A glutamate on an otherwise largely hydrophobic helical face marks this site on the coenzyme Q-binding protein COQ10 START domain-containing protein of Rhodococcus rhodnii.

Target sequence: MIWIRHSGVTAVPAPLAFEYVSDHWYVPDWMFGLSRFDPVGDVERGLGAKYAASLKLGPKVFEATVRTTEWTENELFVLETVDGFAHSSRWHFEAVSPDETRLNVEFGYGLPGGLAGKALGKLVEPMVGEAVRRTESELRTKLEARYYAD

The starting design is a 74-residue minibinder: MSESDDDKDSIKERLKEQLRRLIAWLKEKAGDDKRAQEAVEKFEEKADEVEDYDEYLEVLAHVLYFALYVLENN

Co-folded model of the target and the binder:
Amino acid sequence: MIWIRHSGVTAVPAPLAFEYVSDHWYVPDWMFGLSRFDPVGDVERGLGAKYAASLKLGPKVFEATVRTTEWTENELFVLETVDGFAHSSRWHFEAVSPDETRLNVEFGYGLPGGLAGKALGKLVEPMVGEAVRRTESELRTKLEARYYAD
Amino acid sequence: MSESDDDKDSIKERLKEQLRRLIAWLKEKAGDDKRAQEAVEKFEEKADEVEDYDEYLEVLAHVLYFALYVLENN
């Protein structure tokens, strides 16, 4: 699996940032390419929660079910694919001050096709990095707009 | 923002170059597949026309789809 790391600071307290980012309802609003992120089963939030995700690339929709495999309230959650396209992401919330949060994101992906898929995955690493940066920027914009709204 | 024009041009050229590298890879892997080669020519045009990040991501998504298609059919 290929990993992209990105860090950014948002002018929002860590509990509010964590609440927004980890809420499945909002994920399609800021996650690049994601058209669906719906809970599956009885647990809709926190450790063990599963979500059906749909990722659109051009005319094709790729499906996955992801599960929350780590959860520390207001600090950390980790998502990992249990079925479908290979993905793992770690979302770490570090309070820099009472009104400022550093969001540290580790985004992992794997492509099918053995050695050729691995080669393509490495080739697109900078491009996936751009998508992660865009996603974090969009997230920060929406989060700050939400927190500082009249 | 006094420095943004130079930064925007540098970022734009970096994004275009990234797309060109992926498209060149696709062209190589597509071989004699006429459907894929016709897509490559169109992607080359679209990549040169990229003006901002949203256009970059849209072109990237389509090129990546074809790259995955080629991997599945080769």
């Amino acid at each position: 699996m290929i990993w992209i790391r990105h860090s950014g600071v948002t002018a929002v307290p860590a509990p509010l940032a964590f609440e927004y980012v980890s809420d499945h309802w909002y994920v399609p609003d800021w996650m690049f390419g994601l058209s669906r992120f719906d809970p599956v089963g009885d647990v809709e939030r926190g450790l063990g929660a599963k979500y059906a995700a749909s990722l659109k690339l051009g005319p094709k929709v790729f499906e996955a079910t992801v599960r929350t495999t780590e959860w520390t309230e207001n600090e950390l959650f980790v998502l990992e694919t249990v079925d479908g396209f290979a993905h793992s992401s770690r979302w770490h919330f570090e309070a820099v001050s009472p009104d400022e949060t550093r969001l540290n994101v580790e985004f992992g992906y794997g492509l099918p096709g053995g050695l050729a898929g691995k080669a393509l995955g490495k080739l697109v690493e900078p491009m996936v990095g751009e998508a992660v940066r865009r996603t974090e920027s969009e997230l920060r914009t929406k989060l700050e707009a939400r927190y500082y709204a009249d | 923002m006094s420095e943004s024009d130079d930064d925007k041009d540098s970022i734009k050229e970096r994004l275009k170059e990234q797309l060109r590298r992926l498209i060149a890879w696709l062209k190589e892997k597509a071989g004699d597949d006429k459907r894929a080669q016709e897509a490559v020519e169109k992607f080359e045009e679209k990549a040169d026309e990229v003006e901002d990040y949203d256009e970059y991501l849209e072109v990237l998504a389509h090129v990546l789809y074809f790259a995955l298609y080629v991997l599945e059919n080769n």

The binder's first and third helices lie against the target helix carrying that glutamate, Glu130, along with Leu120, Leu123, Val124 and Met127. The third also reaches the target's strand and loop from Leu57 to Phe62. All structures here are computed, and every effect comes from comparing predicted interfaces, with nothing measured. The starting design is the current lead until a variant beats it.

Y53D changes binder Tyr53, which hydrogen-bonds to target Glu130 and rests against Glu130 and Arg134. The variant is predicted to bind more weakly than the current lead and is dropped. It has no reliable pose, but aspartate plausibly suffers from losing the ring and bringing a negative charge near Glu130.

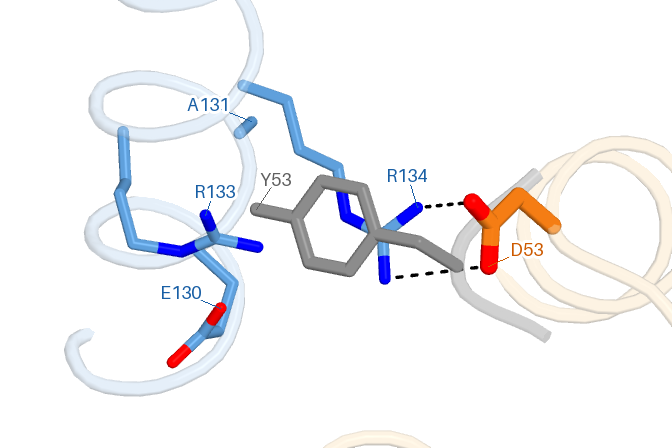
Y53D beside target Glu130 and Arg134, with the old side chain gray, the new one orange and target residues blue. These views use one predicted model apiece and draw its polar contacts as dashes; some don't hold up in repeat predictions, and the text doesn't count them.

A67L and L71M come together in the third helix, where Ala67 touches target Leu120 and Leu71 touches Ala116 and Leu120. The pair greatly weakens predicted binding and is discarded. The model cannot place this variant with confidence. Crowding around Leu120 is possible, though neither mutation can be blamed alone.

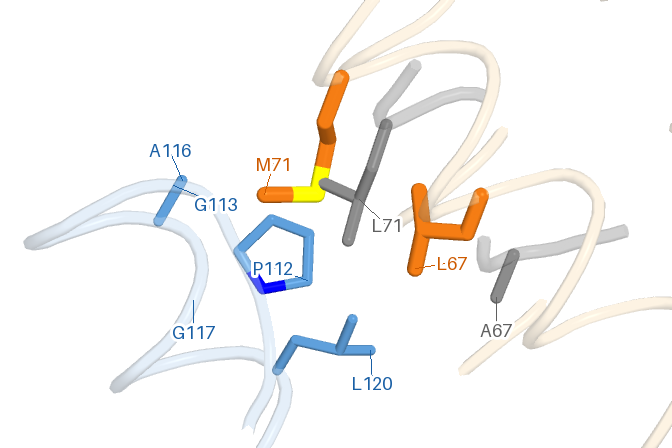
A67L and L71M near target Ala116 and Leu120.

W25F shrinks a first-helix aromatic that lies on target Leu120 and Leu123. Relative to the current lead, the modelled association is about the same, and Trp25 stays. Phenylalanine keeps both leucines and adds target Ala119, suggesting that a smaller ring covers this patch adequately.

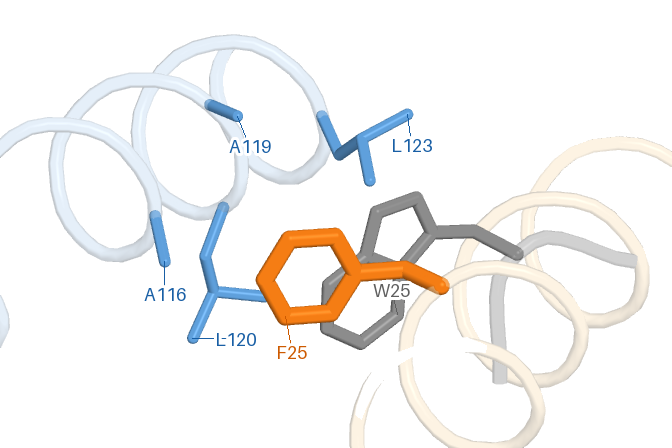
W25F with target Ala119, Leu120 and Leu123.

A61I enlarges binder Ala61, which sits against target Leu57. With it, the binder's predicted hold loosens, so it is set aside. No trustworthy pose emerges, but a branched side chain may not fit where the helix passes the target's strand.

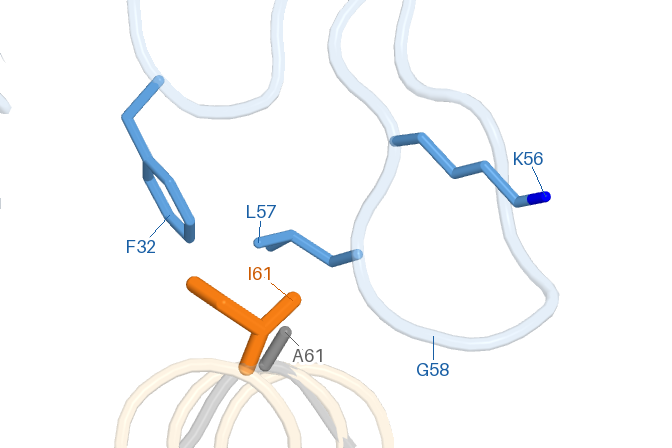
A61I, laid onto the earlier design's pose, near target Leu57 and Gly58.

L71W puts tryptophan in place of the binder leucine touching target Ala116 and Leu120. Against the current lead, this variant is expected to bind less tightly, and it is not kept. Its pose is uncertain, so it is only an inference that the indole is too bulky here.

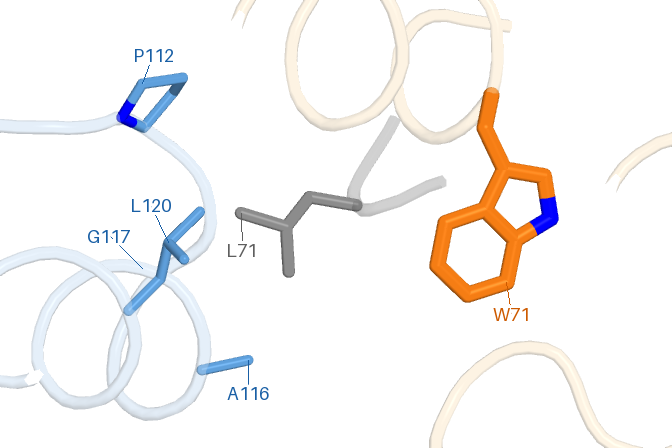
L71W, laid onto the earlier design's pose, near target Ala116 and Leu120.

L57Y, L60F and Y65S alter the third helix together. Binder Leu57 touches target Phe32, Ala131 and Arg134, Leu60 touches Met127, and Tyr65 touches Pro59 and Lys60. The combination improves predicted binding and becomes the current lead. Tyr57 retains Phe32, Phe60 spans Val124 and Met127, and Ser65 hydrogen-bonds to the backbone of target Leu57. Binder Leu64 and Leu68 also reach Leu120, and Glu72 forms a salt bridge with target Lys60. Broader hydrophobic coverage may explain the gain, but the credit cannot be divided.

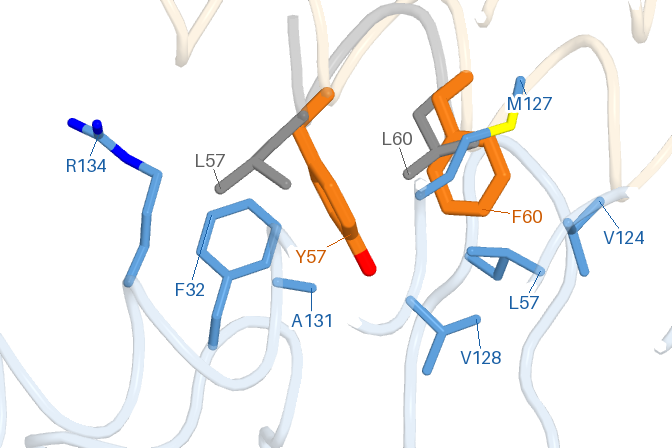
L57Y and L60F among target Phe32, Val124, Met127 and Ala131.

Y53W and F60M replace binder Tyr53, now only grazing target Glu130 and Arg134, and Phe60, which covers Val124 and Met127. The computed association is essentially unaltered, and neither is adopted. Trp53 leans on Glu130, Met60 keeps only Met127, and binder Tyr57 picks up target Leu57. Both mutations may be tolerated, or their effects may cancel.

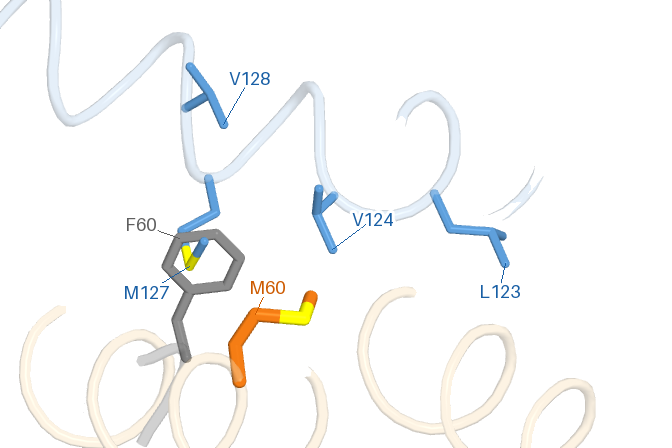
F60M beside target Val124 and Met127.

L71I changes the branching of binder Leu71, which in the current lead touches only target Ala116. The binder's modelled hold tightens, and the mutation is carried forward. Ile71 contacts target Gly113, Ala116 and Leu120, although binder Glu72 loses its salt bridge. Branching close to the backbone seems to suit this shallow surface better than leucine's shape or tryptophan's bulk.

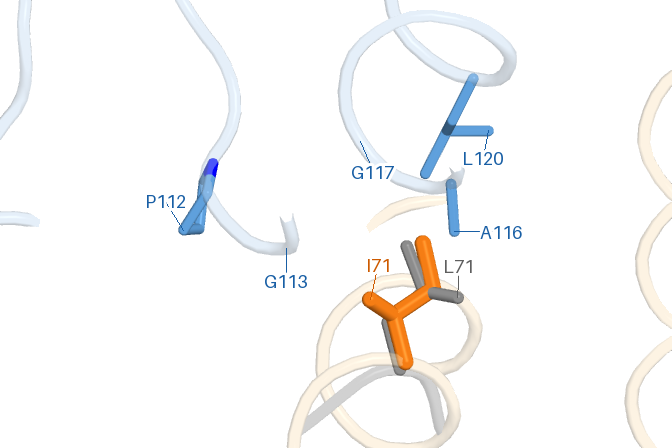
L71I with target Gly113, Ala116 and Leu120.

E58D and A61G shorten binder Glu58, which has no steady target contact, and Ala61, which touches target Leu57. Compared with the current lead, the variant is predicted to bind tighter, and it takes over. Asp58 brushes target Gly58, and Gly61 skims the stretch from Leu57 to Lys60. Binder Tyr57 gains a hydrogen bond to the Ala131 backbone, while Phe60 replaces Leu64 against target Leu57. Removing a methyl may let the helix settle closer, consistent with the A61I result, though Asp58 could also contribute.

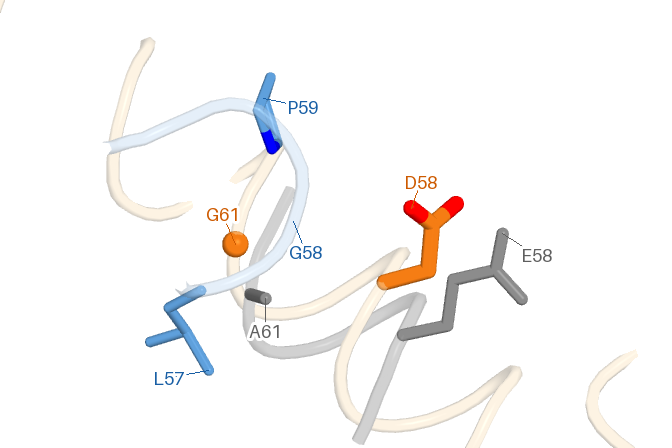
E58D and A61G beside target Leu57, Gly58 and Pro59.

L19H and F60L change binder Leu19, at the fringe of target Met127, and Phe60, which rests on target Leu57, Val124 and Met127. Together they weaken predicted binding sharply and are rejected. His19 makes no lasting target contact and Leu60 keeps only Met127. Binder Leu15 leaves Glu130, and Tyr57 loses a hydrogen bond to its backbone. Reduced reach at position 60 could be responsible, as could a polar histidine disturbing the binder's own packing.

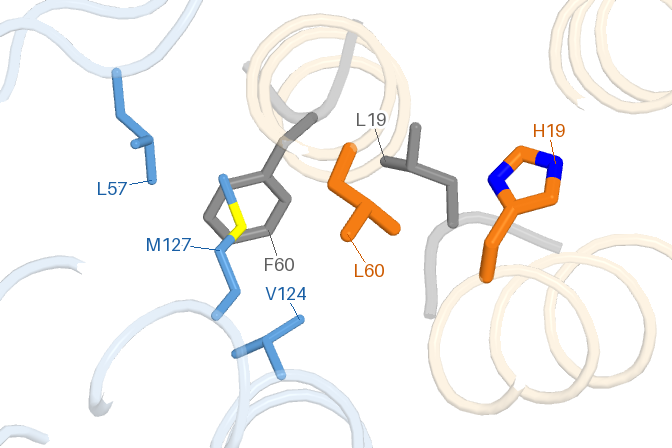
L19H and F60L near target Leu57, Val124 and Met127.

M1S swaps the binder's first residue, which has no stable contact with the target. The predicted association stays level with that of the current lead, which keeps Met1. Serine makes no stable contact either, as fits a loop outside the interface.

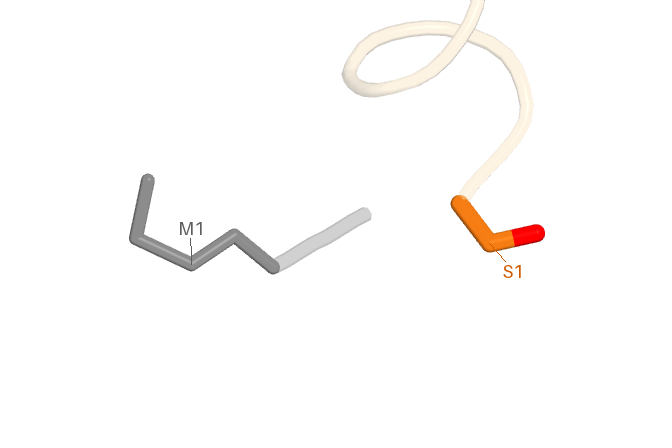
M1S, with the old binder laid onto the new pose and no target residue close enough to draw.

F60Y adds a hydroxyl to the binder ring lying on target Leu57, Val124 and Met127. With this mutation the computed hold tightens, giving a new current lead. Tyr60 keeps Val124 and Met127, and binder Gln18 and Tyr53 gain hydrogen bonds to Glu130. Gln18 gives up Met127, and binder Leu22 leaves Val124 and Met127. The hydroxyl has no evident target partner, so it may act indirectly, by shifting the binder toward Glu130.

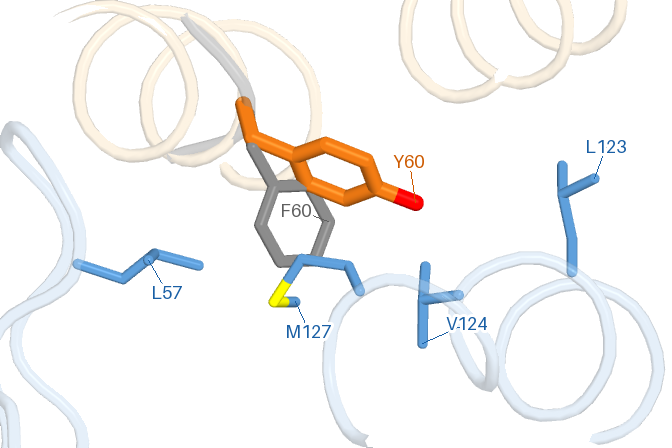
F60Y with target Leu57, Val124 and Met127.

W25F returns in this newer background, where binder Trp25 still lies on target Leu120 and Leu123. The variant and the current lead are predicted to bind about equally, so tryptophan remains. Phe25 again covers both leucines, and minor shifts elsewhere appear to matter little.

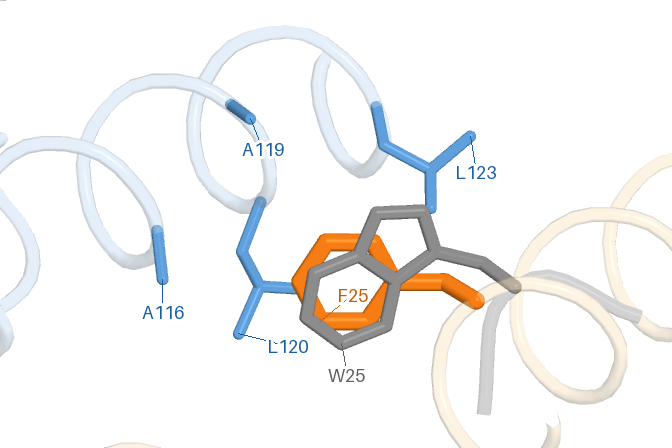
W25F against target Leu120 and Leu123.

Y56H replaces the binder tyrosine resting on target Met127 and Glu130. It weakens modelled binding and is left behind. His56 has no steady target contact, binder Tyr53 loses its packing and hydrogen bond with Glu130, and Leu22 leaves Leu123. The smaller, more polar ring probably fails both to cover Met127 and to support its neighbours.

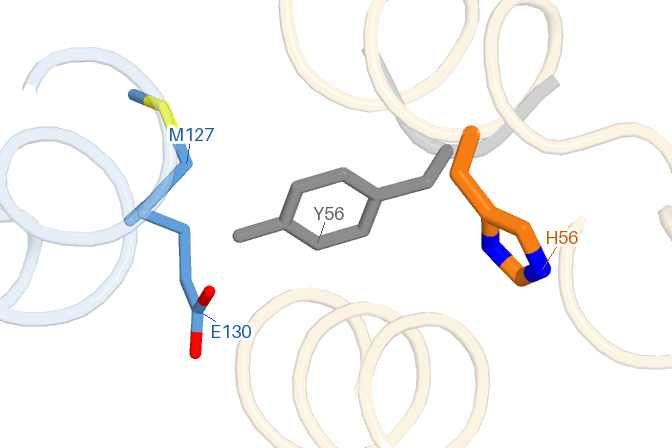
Y56H beside target Met127 and Glu130.

E3L changes a binder loop glutamate with no regular target contact. Relative to the current lead, the expected association hardly moves, and Glu3 stays. Leu3 finds no partner either, presumably being too far from the site. Binder Tyr53 stops packing against Glu130, at no apparent cost.

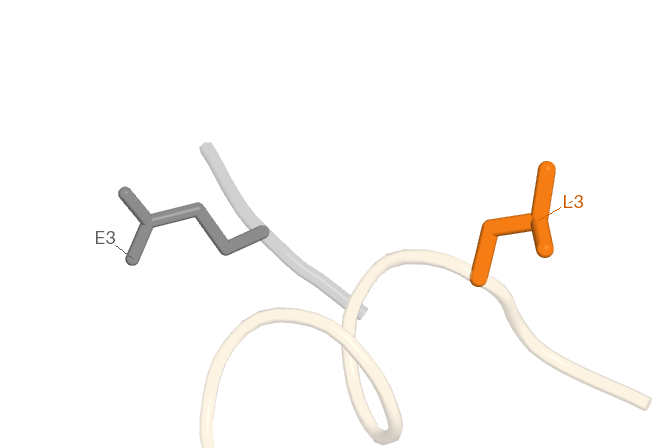
E3L, with the old binder laid onto the new pose and no target residue near enough to show.

Y60V trims the binder tyrosine spanning target Val124 and Met127. The binder's predicted hold loosens, and Tyr60 is retained. Val60 reaches only Met127, while binder Leu22 returns to Val124 and Met127. Binder Gln18 and Tyr56 lose contacts with Glu130, and Tyr57 trades a hydrogen bond to the Glu130 backbone for one to the Met127 backbone. Valine seems too short to maintain the arrangement around Glu130.

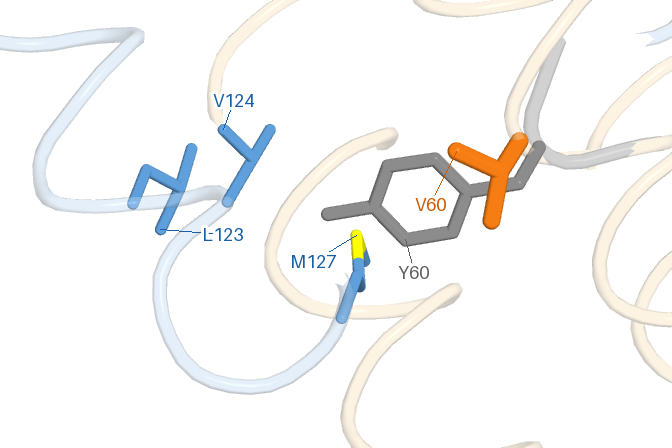
Y60V near target Leu123, Val124 and Met127.

The best design overall is the lead established by F60Y. It carries L57Y, E58D, L60Y, A61G, Y65S and L71I relative to the start, and is predicted to bind far better, with a confidently modelled interface.

Final sequence: MSESDDDKDSIKERLKEQLRRLIAWLKEKAGDDKRAQEAVEKFEEKADEVEDYDEYYDVYGHVLSFALYVIENN

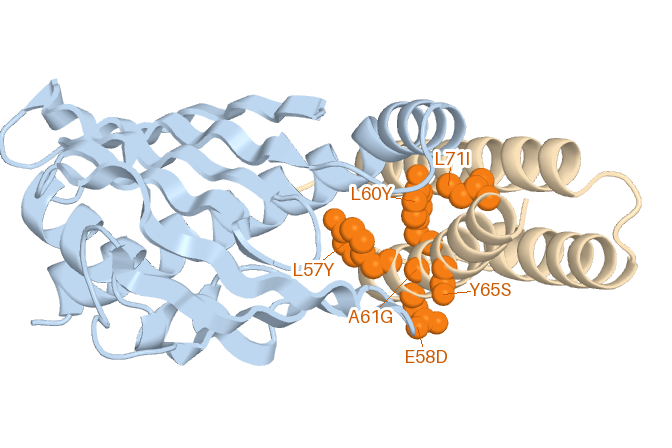
The whole final complex, with the target pale blue, the binder pale orange and side chains that differ from the start as orange spheres.

The predictions favor a binder that covers the target's hydrophobic helix and surrounds Glu130. That glutamate takes a salt bridge from binder Arg14 and hydrogen bonds from Gln18 and Tyr53, while Tyr57 bonds to the backbone of Glu130 and Ala131 and reaches Phe32. Over target Met127, the models prefer tyrosine at binder positions 56 and 60. Position 60 appears to need reach, since phenylalanine serves and methionine passes alongside Y53W.

Around target Leu120, the favored binder side chains are hydrophobic: tryptophan or phenylalanine at 25, leucines at 64 and 68, alanine at 67, and isoleucine at 71 over Ala116. Facing the target's strand and loop, the best design has small residues, Gly61 and Ser65, though each arrived with other mutations.

The predictions disfavor aspartate at binder position 53, histidine at 56, valine at 60, isoleucine at 61 and tryptophan at 71, and most strongly the pairs A67L with L71M and L19H with F60L. The mutations tried near the binder's N terminus make little predicted difference.